# A helical minibinder against a Maritalea methionine sulfoxide reductase

The starting design is a 94-residue helical minibinder that sits across loops and strands of its target, peptide-methionine (R)-S-oxide reductase from Maritalea. All structures and binding outcomes here are computed predictions, not assay measurements.

Target sequence, possibly a single domain of the protein: MSKTSNTQKSEQDWRRELGELEYHVLRQKGTERAFSHPYNDQQAQGQYVCKGCGAPLFSSTHKYESGSGWPSFFDEAPESAVELQVQRTFFARKLEIVCAACQSHIGHMFEDGPQPTGKRYCTNGTALSFVPQPEDD

Starting binder sequence: EEEEEEEEEEEEEEEEEELLEAFILQLYQIFKEIAKKSRSPREFRLLLAEYDNDAIAYILMNPPMLQKIVKALKSASSFAEFKTLVKAVFKELQ

Co-folded model of the target and the binder:
């Protein structure tokens, strides 16, 4: 029987609602393989929201090619749910990207990004959903 | 009292050091194997990406760290030398 719970949705509920890789990434802090997700190469205009809860995280206007093999952004969407948390391990101090609304793992932030921010939000495409921008008339 | 507290501290430090050294040995073995197979930096990254390991994935996400570990592999003549160099890389990033 699962012992995991949160204020909104239990881990058992997450396992039921998410695919296997999605659960591994969003809830177990896993990382998809480099170059594996279509969003790495996506050029479409729109917003990237949390796969788990739909909260806004990133915009296509900040997406860029980093060469890393993961979808990369140099800034957050306006009024984003992006939360940066220190994640300490035995070999490194990481800056984890977490969705503030559902506490799902999104990826890591690095300070080797391009101007104007110098930041690189390195994300799992599996943790994101894409909402295309409506066409203007 | 003071002797007990100091003894517990030593055991915790020994355990952390063993974990770090085991990981560095794993890196050494993996990186050496991949270096034999790969013919380019891109191919090296692709082969390394096949390992399902969160610590390795983080190294891949962090090009400066990856580059320094690769440099350590190329310059070291032994595991002991590699271990010393890689410990310095990890300390720099804390």
């Amino acid at each position: 029987m699962s012992k995991t719970s949160n204020t909104q949705k239990s881990e058992q509920d997450w396992r039921r609602e998410l695919g296997e890789l999605e659960y591994h990434v969003l809830r177990q802090k896993g990382t998809e393989r480099a170059f594996s997700h279509p969003y790495n190469d996506q050029q479409a205009q729109g917003q990237y929201v949390c796969k788990g809860c739909g909260a806004p995280l990133f915009s296509s206007t900040h997406k860029y090619e980093s060469g890393s093999g993961w979808p990369s952004f140099f800034d957050e969407a306006p009024e984003s749910a992006v939360e940066l948390q220190v994640q300490r391990t035995f070999f490194a101090r990481k800056l984890e990207i977490v969705c503030a609304a559902c506490q799902s793992h999104i990826g890591h932030m690095f300070e080797d990004g391009p101007q104007p921010t110098g930041k690189r939000y390195c994300t799992n495409g599996t943790a994101l959903s894409f909402v295309p921008q409506p066409e203007d008339d | 009292e003071e002797e007990e507290e100091e003894e517990e501290e030593e055991e915790e430090e020994e355990e952390e050091e063993e974990l770090l050294e085991a990981f560095i040995l794993q890196l050494y073995q993996i990186f050496k194997e991949i270096a034999k197979k790969s013919r380019s930096p891109r191919e090296f990254r692709l082969l390394l990406a096949e390992y399902d390991n969160d610590a390795i994935a983080y190294i891949l996400m962090n090009p400066p760290m990856l580059q320094k570990i690769v440099k350590a592999l190329k310059s070291a003549s032994s595991f002991a030398e590699f271990k010393t160099l890689v410990k310095a890389v990890f300390k720099e990033l804390q």

The binder's helix 1 lays L19, L20 and F23 against a target loop bearing F90 and F91. Its helix 2 puts R45 by target S68 and L46 by target F35. On its helix 3, Y58 lies against target F91, A92, K94, H108 and F110, while M61 lies among target T31, W70, F110 and C122 and makes a backbone hydrogen bond to target R120.

Mutations are always in the binder. Each mutant is compared with its parent, the best design up to that point.

## F to Y at position 23, R to D at position 45

This mutant is predicted to be less able to bind the target, and the starting design remains the parent. Binder Y23 touches target F90 and F91 as the phenylalanine did. Binder R45 hydrogen-bonds to the backbone of target S68, whereas the shorter, acidic D45 holds no lasting contact. That lost bond may matter, as may a new hydroxyl in a nonpolar patch.

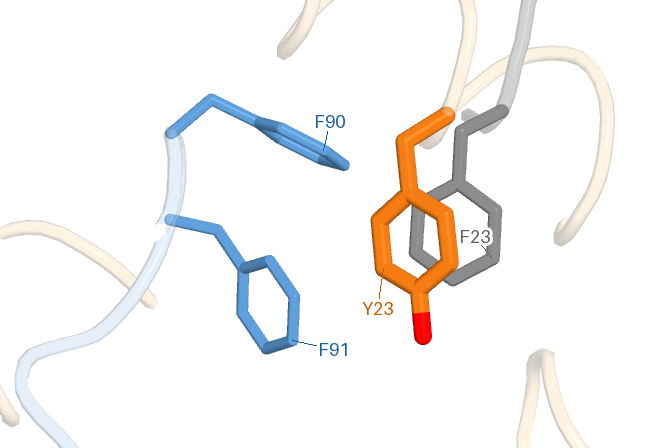
F to Y at binder position 23 near target F90 and F91, with the old side chain gray, the new one orange and target residues blue. These views use one predicted model apiece and draw its polar contacts as dashes; the text goes by what most predictions agree on, which may be fewer bonds.

## E to G at position 4, P to Q at position 63

Predicted affinity after these mutations turns out much higher, and both carry forward. Binder position 4 stays clear of the target with either residue. On helix 4, P63 only grazes target D112 and R120, but Q63 lies against target S68 and R120 and hydrogen-bonds to the backbone of target S66. Binder I59 also gains contact with target F91, and binder P64 with target D112. A longer side chain plausibly seats this region better, though the two mutations are not tested apart.

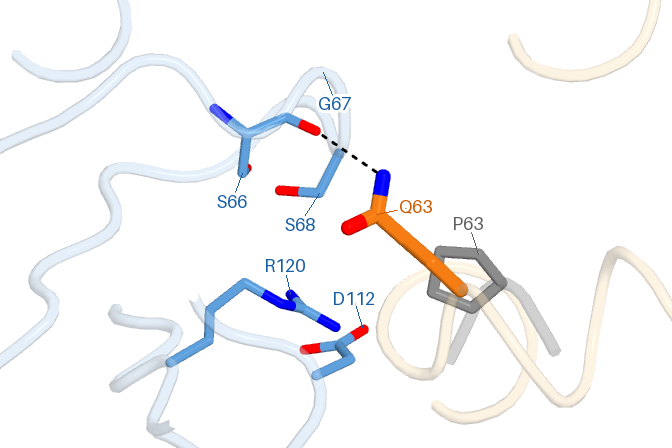
P to Q at binder position 63, with target S66, G67, S68, D112 and R120.

## E to D at position 50, I to M at position 59

Next to the parent, this mutant is predicted to bind worse and is set aside. Binder position 50, on helix 2, keeps its salt bridge to target R33 with the shorter acid. On helix 3, M59 gives up the contact I59 makes with target F91, perhaps because a flexible chain is less readily held there than a branched one.

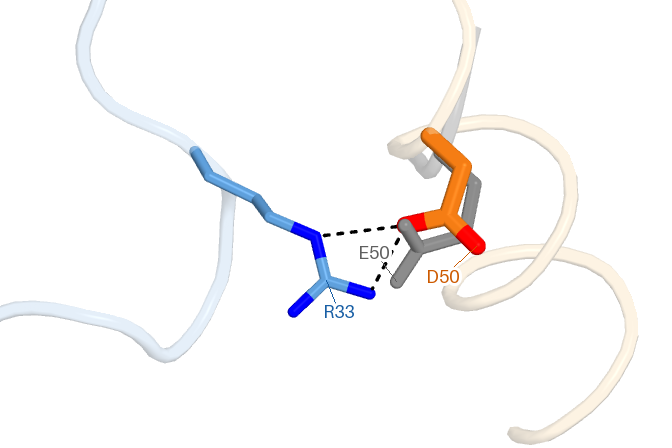
E to D at binder position 50, with target R33.

## L to M at position 20, L to Y at position 46, F to Q at position 90

These mutations are expected to leave the binder less able to bind, so none is kept. Binder M20 still meets target F91, and binder Y46 still meets target F35. On the binder's helix 5, Q90 stays against target F91 and adds a hydrogen bond to its backbone. However, binder A55 and Y58 both lose that residue, suggesting that the new bond does not repay looser packing around the ring.

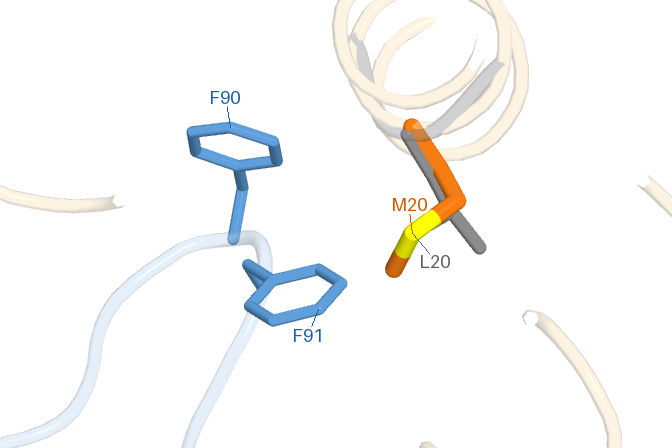
L to M at binder position 20, with target F90 and F91.

## F to Y at position 23, P to V at position 64

Computed affinity comes out lower, and the parent stands. Binder Y23 retains target F90 and F91, and binder V64 retains target D112, but binder I59 slips off target F91. Both mutants carrying Y23 fare worse, which casts suspicion on the hydroxyl without isolating it.

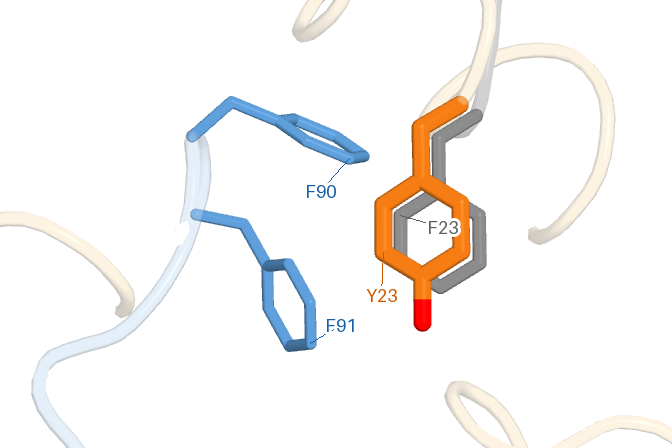
F to Y at binder position 23, with target F90 and F91.

## L to W at position 60, F to V at position 90, Q to V at position 94

Against the parent, this mutant is modelled to bind far worse and is dropped. Binder W60, on helix 3, keeps target W70 and extends to A34. Binder V90 still touches target F91, and the binder's terminal V94 settles on target A92. Meanwhile binder L20 and I59 lose target F91, and binder Q63 loses its bond to target S66. Adding bulk at one spot while removing it at another may shift the whole fit.

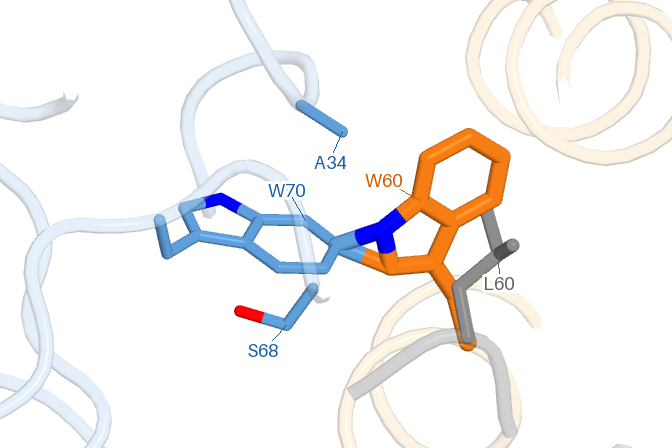
L to W at binder position 60, with target A34, S68 and W70.

## E to D at position 50, A to G at position 57, P to G at position 64

This mutant is predicted to bind less well, leaving the parent in place. Binder D50 again preserves the salt bridge to target R33. Binder G57 loses the alanine's contact with target T31 and only brushes W70, while binder G64 all but leaves target D112. Glycine removes packing surface and tends to loosen helices, either of which could contribute.

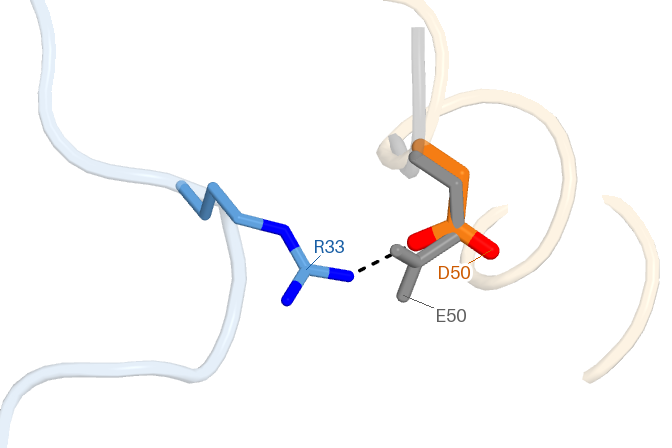
E to D at binder position 50, with target R33.

## A to N at position 57, Y to L at position 58, P to L at position 64

Predicted affinity falls, and the mutations are discarded. Binder N57 trades target T31 for W70, and binder L64 scarcely reaches target D112. Binder L58 keeps target F91 and K94 but loses A92, H108 and F110. Leucine appears too short to span the strand surface that tyrosine covers.

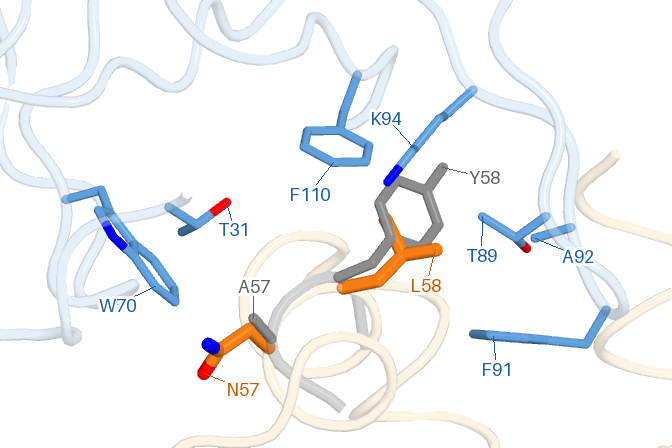
Y to L at binder position 58 and A to N at position 57, with target T31, W70, T89, F91, A92, K94 and F110.

## L to M at position 20, M to K at position 61

Compared with the parent, this mutant is predicted to bind far worse and is not kept. It cannot be placed reliably on the target, so its contacts are unknown. M20 appears in an earlier mutant that still docks, making K61 the likelier cause. Lysine would bring a charge into the largely nonpolar pocket that target T31, W70, F110 and C122 form around the methionine.

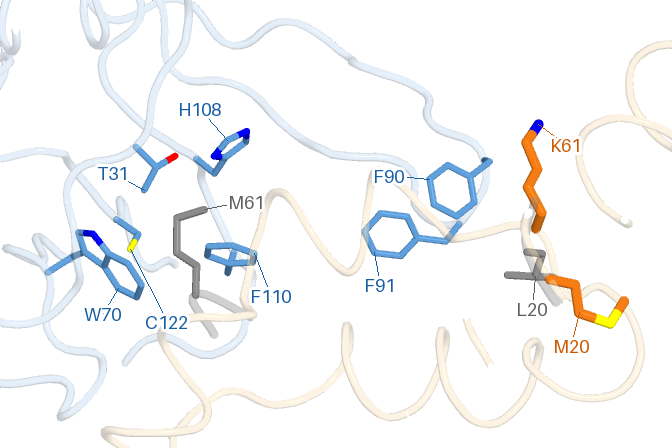
M to K at binder position 61 and L to M at position 20, laid onto the parent's pose, with target T31, W70, F90, F91, H108, F110 and C122.

## Y to E at position 58, I to M at position 59, M to I at position 61

These mutations are expected to leave the binder much less able to bind, and the parent stays. Binder E58 forms a salt bridge with target K94 and a hydrogen bond to T89, but abandons A92, H108 and F110. Binder I61 keeps the methionine's partners. Binder M59 and L20 lose target F91 as binder M65 gains it, and binder Q63 loses its bond to target S66. The new polar contacts seem a poor substitute for an aromatic ring, although branching at position 61 may also cost something.

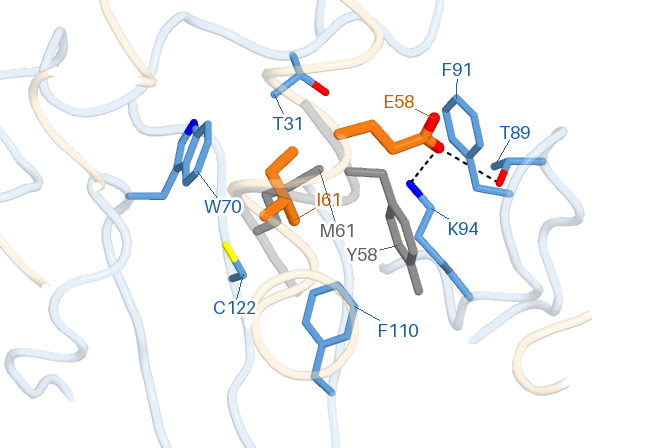
M to I at binder position 61 and Y to E at position 58, with target T31, W70, T89, F91, K94, F110 and C122.

## R to Y at position 45, M to V at position 61, Q to D at position 63

Modelled affinity turns out much lower, so none carries forward. Binder Y45 gains packing on target A34 and F35 and a bond to the S68 backbone, where the parent's arginine makes only glancing contact. The shorter binder V61 loses target T31, and binder I59 leaves target F91. Binder D63 loses target S66 and S68 and hardly touches R120, despite its opposite charge. Reach may matter more than charge here.

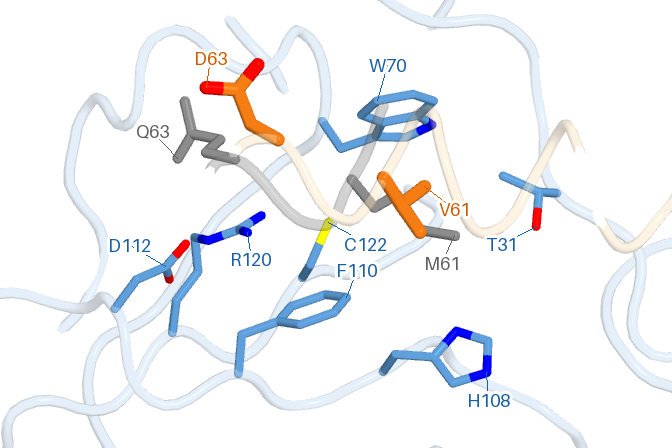
M to V at binder position 61 and Q to D at position 63, with target T31, W70, H108, F110, D112, R120 and C122.

## Y to W at position 58, Q to P at position 63

Next to the parent, this mutant is predicted to bind far worse and is set aside. Binder W58 touches the same target residues as tyrosine. Restoring binder P63 removes the contacts with target S66 and S68 and weakens that with R120, while binder I59 loses target F91 and binder P64 loses target D112. This mirrors the earlier gain and points to position 63, though a cost from tryptophan cannot be excluded.

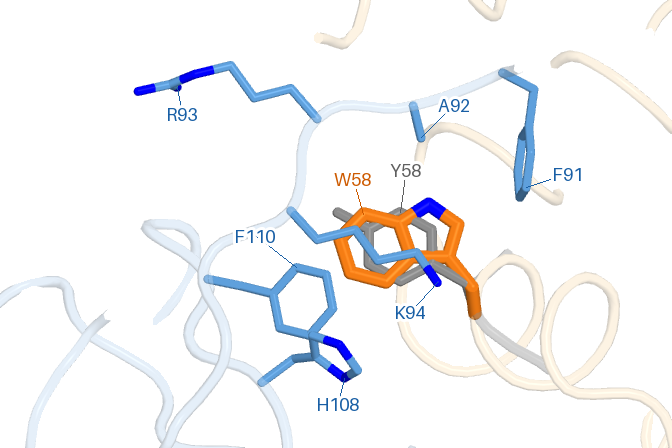
Y to W at binder position 58, with target F91, A92, R93, K94, H108 and F110.

## E to Y at position 16, Y to F at position 58, M to F at position 65

This mutant is expected to be less able to bind, and the parent is retained. Binder Y16 gains packing on target F90, and binder L93 picks up target A92 and a backbone hydrogen bond with R93. Yet binder F58 loses target A92 and H108, binder F65 finds no stable partner, and binder L20 and I59 leave target F91. The tyrosine hydroxyl at position 58 may supply useful reach.

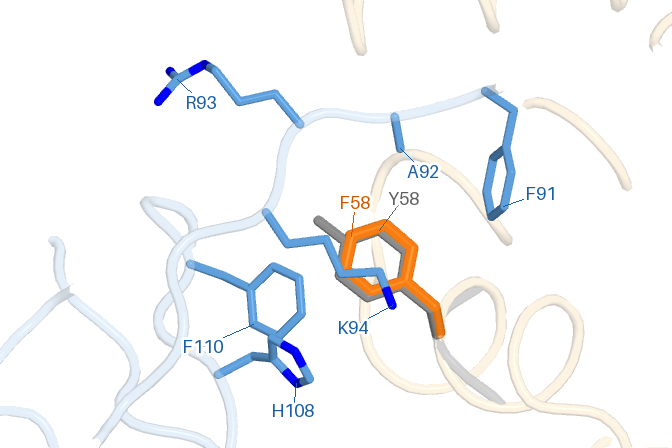
Y to F at binder position 58, with target F91, A92, R93, K94, H108 and F110.

## A to D at position 55, I to V at position 59, Q to L at position 63

Predicted affinity turns out higher, and this mutant becomes the parent. On helix 3, binder D55 extends the alanine's contact from target F91 to F90 as well, while the smaller V59 only skims F91. Binder L63 keeps the packing on target S68 and R120 without the hydrogen bond to S66. That suggests fit matters more at position 63 than the bond does, and that close packing from position 59 is dispensable. No single mutation can take the credit.

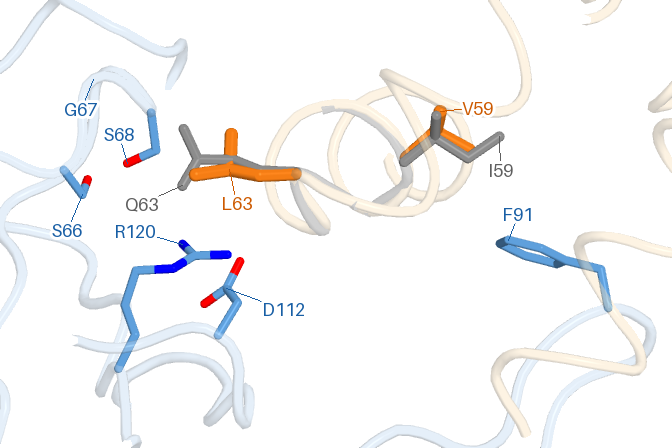
Q to L at binder position 63 and I to V at position 59, with target S66, G67, S68, F91, D112 and R120.

## F to V at position 23, A to L at position 57, L to Y at position 63

Against its new parent, this mutant is computed to bind far worse and is dropped. Binder V23 loses target F90 and nearly loses F91, binder L57 moves from target T31 to W70, and binder Y63 has no persistent contact. Binder D55, M61 and P64 also lose target F90, T31 and D112, respectively. Such scattered losses suggest that the altered side-chain sizes unseat the binder.

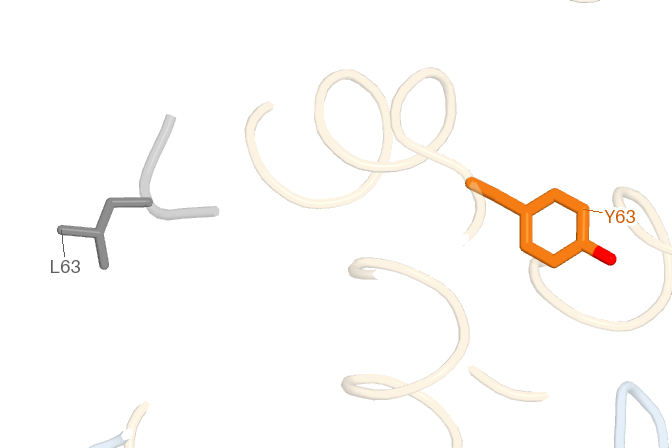
L to Y at binder position 63, with the parent laid onto the mutant's pose and no target residue near enough to draw.

## R to N at position 42, Q to N at position 94

These mutations are expected to leave the binder about as able to bind, so the parent stays. Binder N42 gives up a faint contact with target F35. Binder N94, unlike the loosely placed glutamine, rests on target A92 and R93 and hydrogen-bonds to the backbone of F91 and R93. Bonds from a mobile chain end may be worth little.

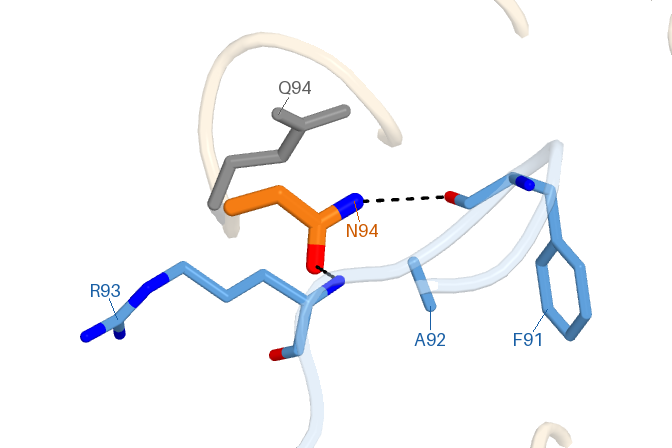
Q to N at binder position 94, with target F91, A92 and R93.

## L to Y at position 19, N to V at position 62

Predicted affinity comes out much lower, and neither mutation is kept. Binder Y19 still touches target F90 and binder V62 still touches target F110, so the contacts do not explain the drop. One possibility is that the loop between helices 3 and 4 needs a backbone shape that asparagine adopts more easily than valine.

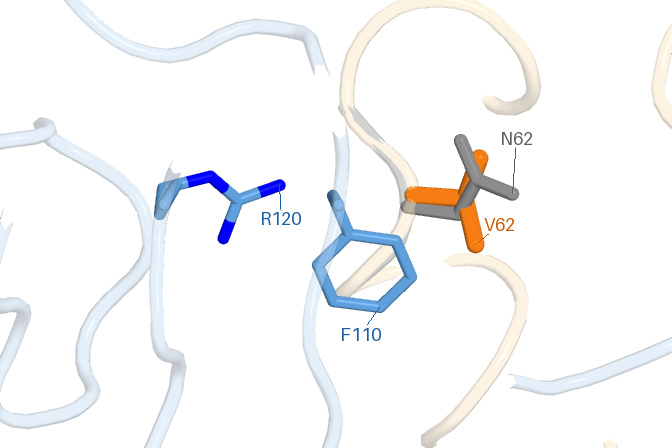
N to V at binder position 62, with target F110 and R120.

## E to H at position 43, L to M at position 60

Next to the parent, this mutant is modelled to bind about equally well and does not replace it. Binder position 43 stays off the target either way. Binder M60 lies on target W70 as leucine does, consistent with their similar size and nonpolar character.

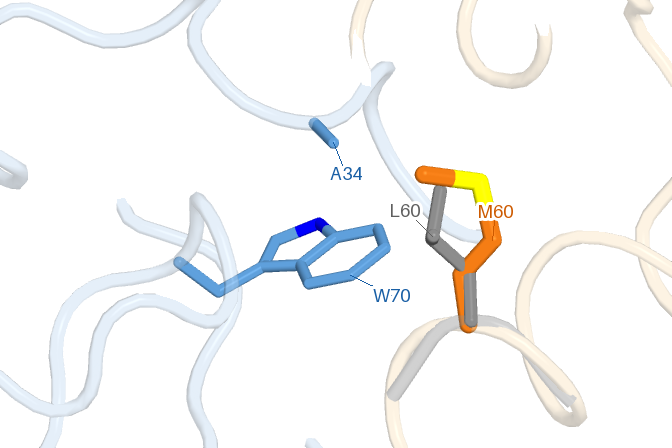
L to M at binder position 60, with target A34 and W70.

## L to M at position 60, S to N at position 78

This mutant is predicted to be about as able to bind as the parent, which stands. Binder M60 again rests on target W70, and the loop residue at binder position 78 stays away from the target as serine or asparagine. Position 60 appears to accept either leucine or methionine.

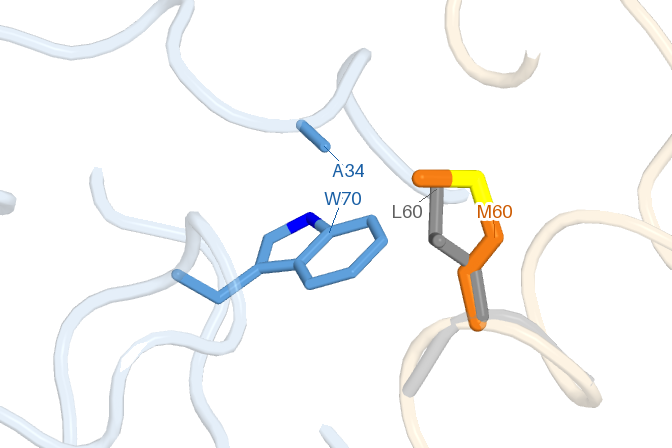
L to M at binder position 60, with target A34 and W70.

## The resulting design

The best design overall differs from the start by E to G at position 4, A to D at position 55, I to V at position 59 and P to L at position 63. It is predicted to bind far better than the starting design, with a confidently modelled interface.

Final binder sequence: EEEGEEEEEEEEEEEEEELLEAFILQLYQIFKEIAKKSRSPREFRLLLAEYDNDDIAYVLMNLPMLQKIVKALKSASSFAEFKTLVKAVFKELQ

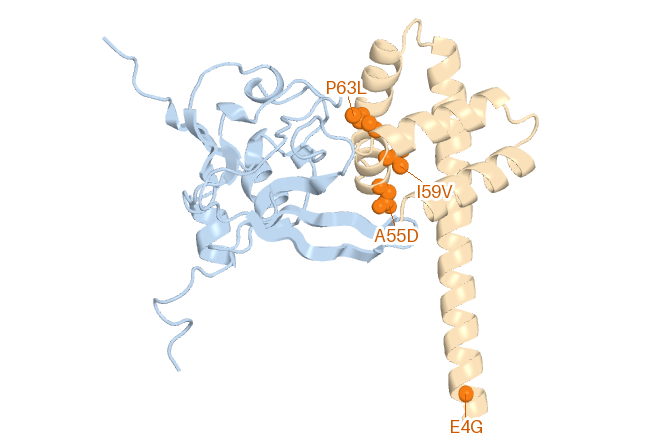
The final complex, with the target pale blue, the binder pale orange and side chains that differ from the start as orange spheres.

## What this target wants from a binder

The predictions favor an interface centered on binder helix 3 and the start of helix 4, though the evidence comes from combined mutations. They favor methionine at binder position 61, in the pocket of target T31, W70, F110 and C122, and tyrosine at 58, spanning target F91 to H108 and F110. Binder position 63 does best with a medium-length, uncharged side chain against target S68 and R120, leucine or glutamine, rather than proline, aspartate or tyrosine.

Around that center, the predictions favor covering target F90 and F91 with the binder's nonpolar L19, L20, F23 and F90, with D55 accepted alongside. They also favor keeping binder A57 by target T31, leucine or methionine at 60 on target W70, N62 by target F110 and P64 by target D112. On helix 2, the final model has binder R45 bonded to the backbone of target G67 and S68, and binder L46 on target F35.

The changes to avoid, on these predictions, are charged or branched residues at binder position 61, loss of the ring at 58, and glycines within the interface. Extra hydrogen bonds or salt bridges bring no predicted gain in the mutants that give up central packing.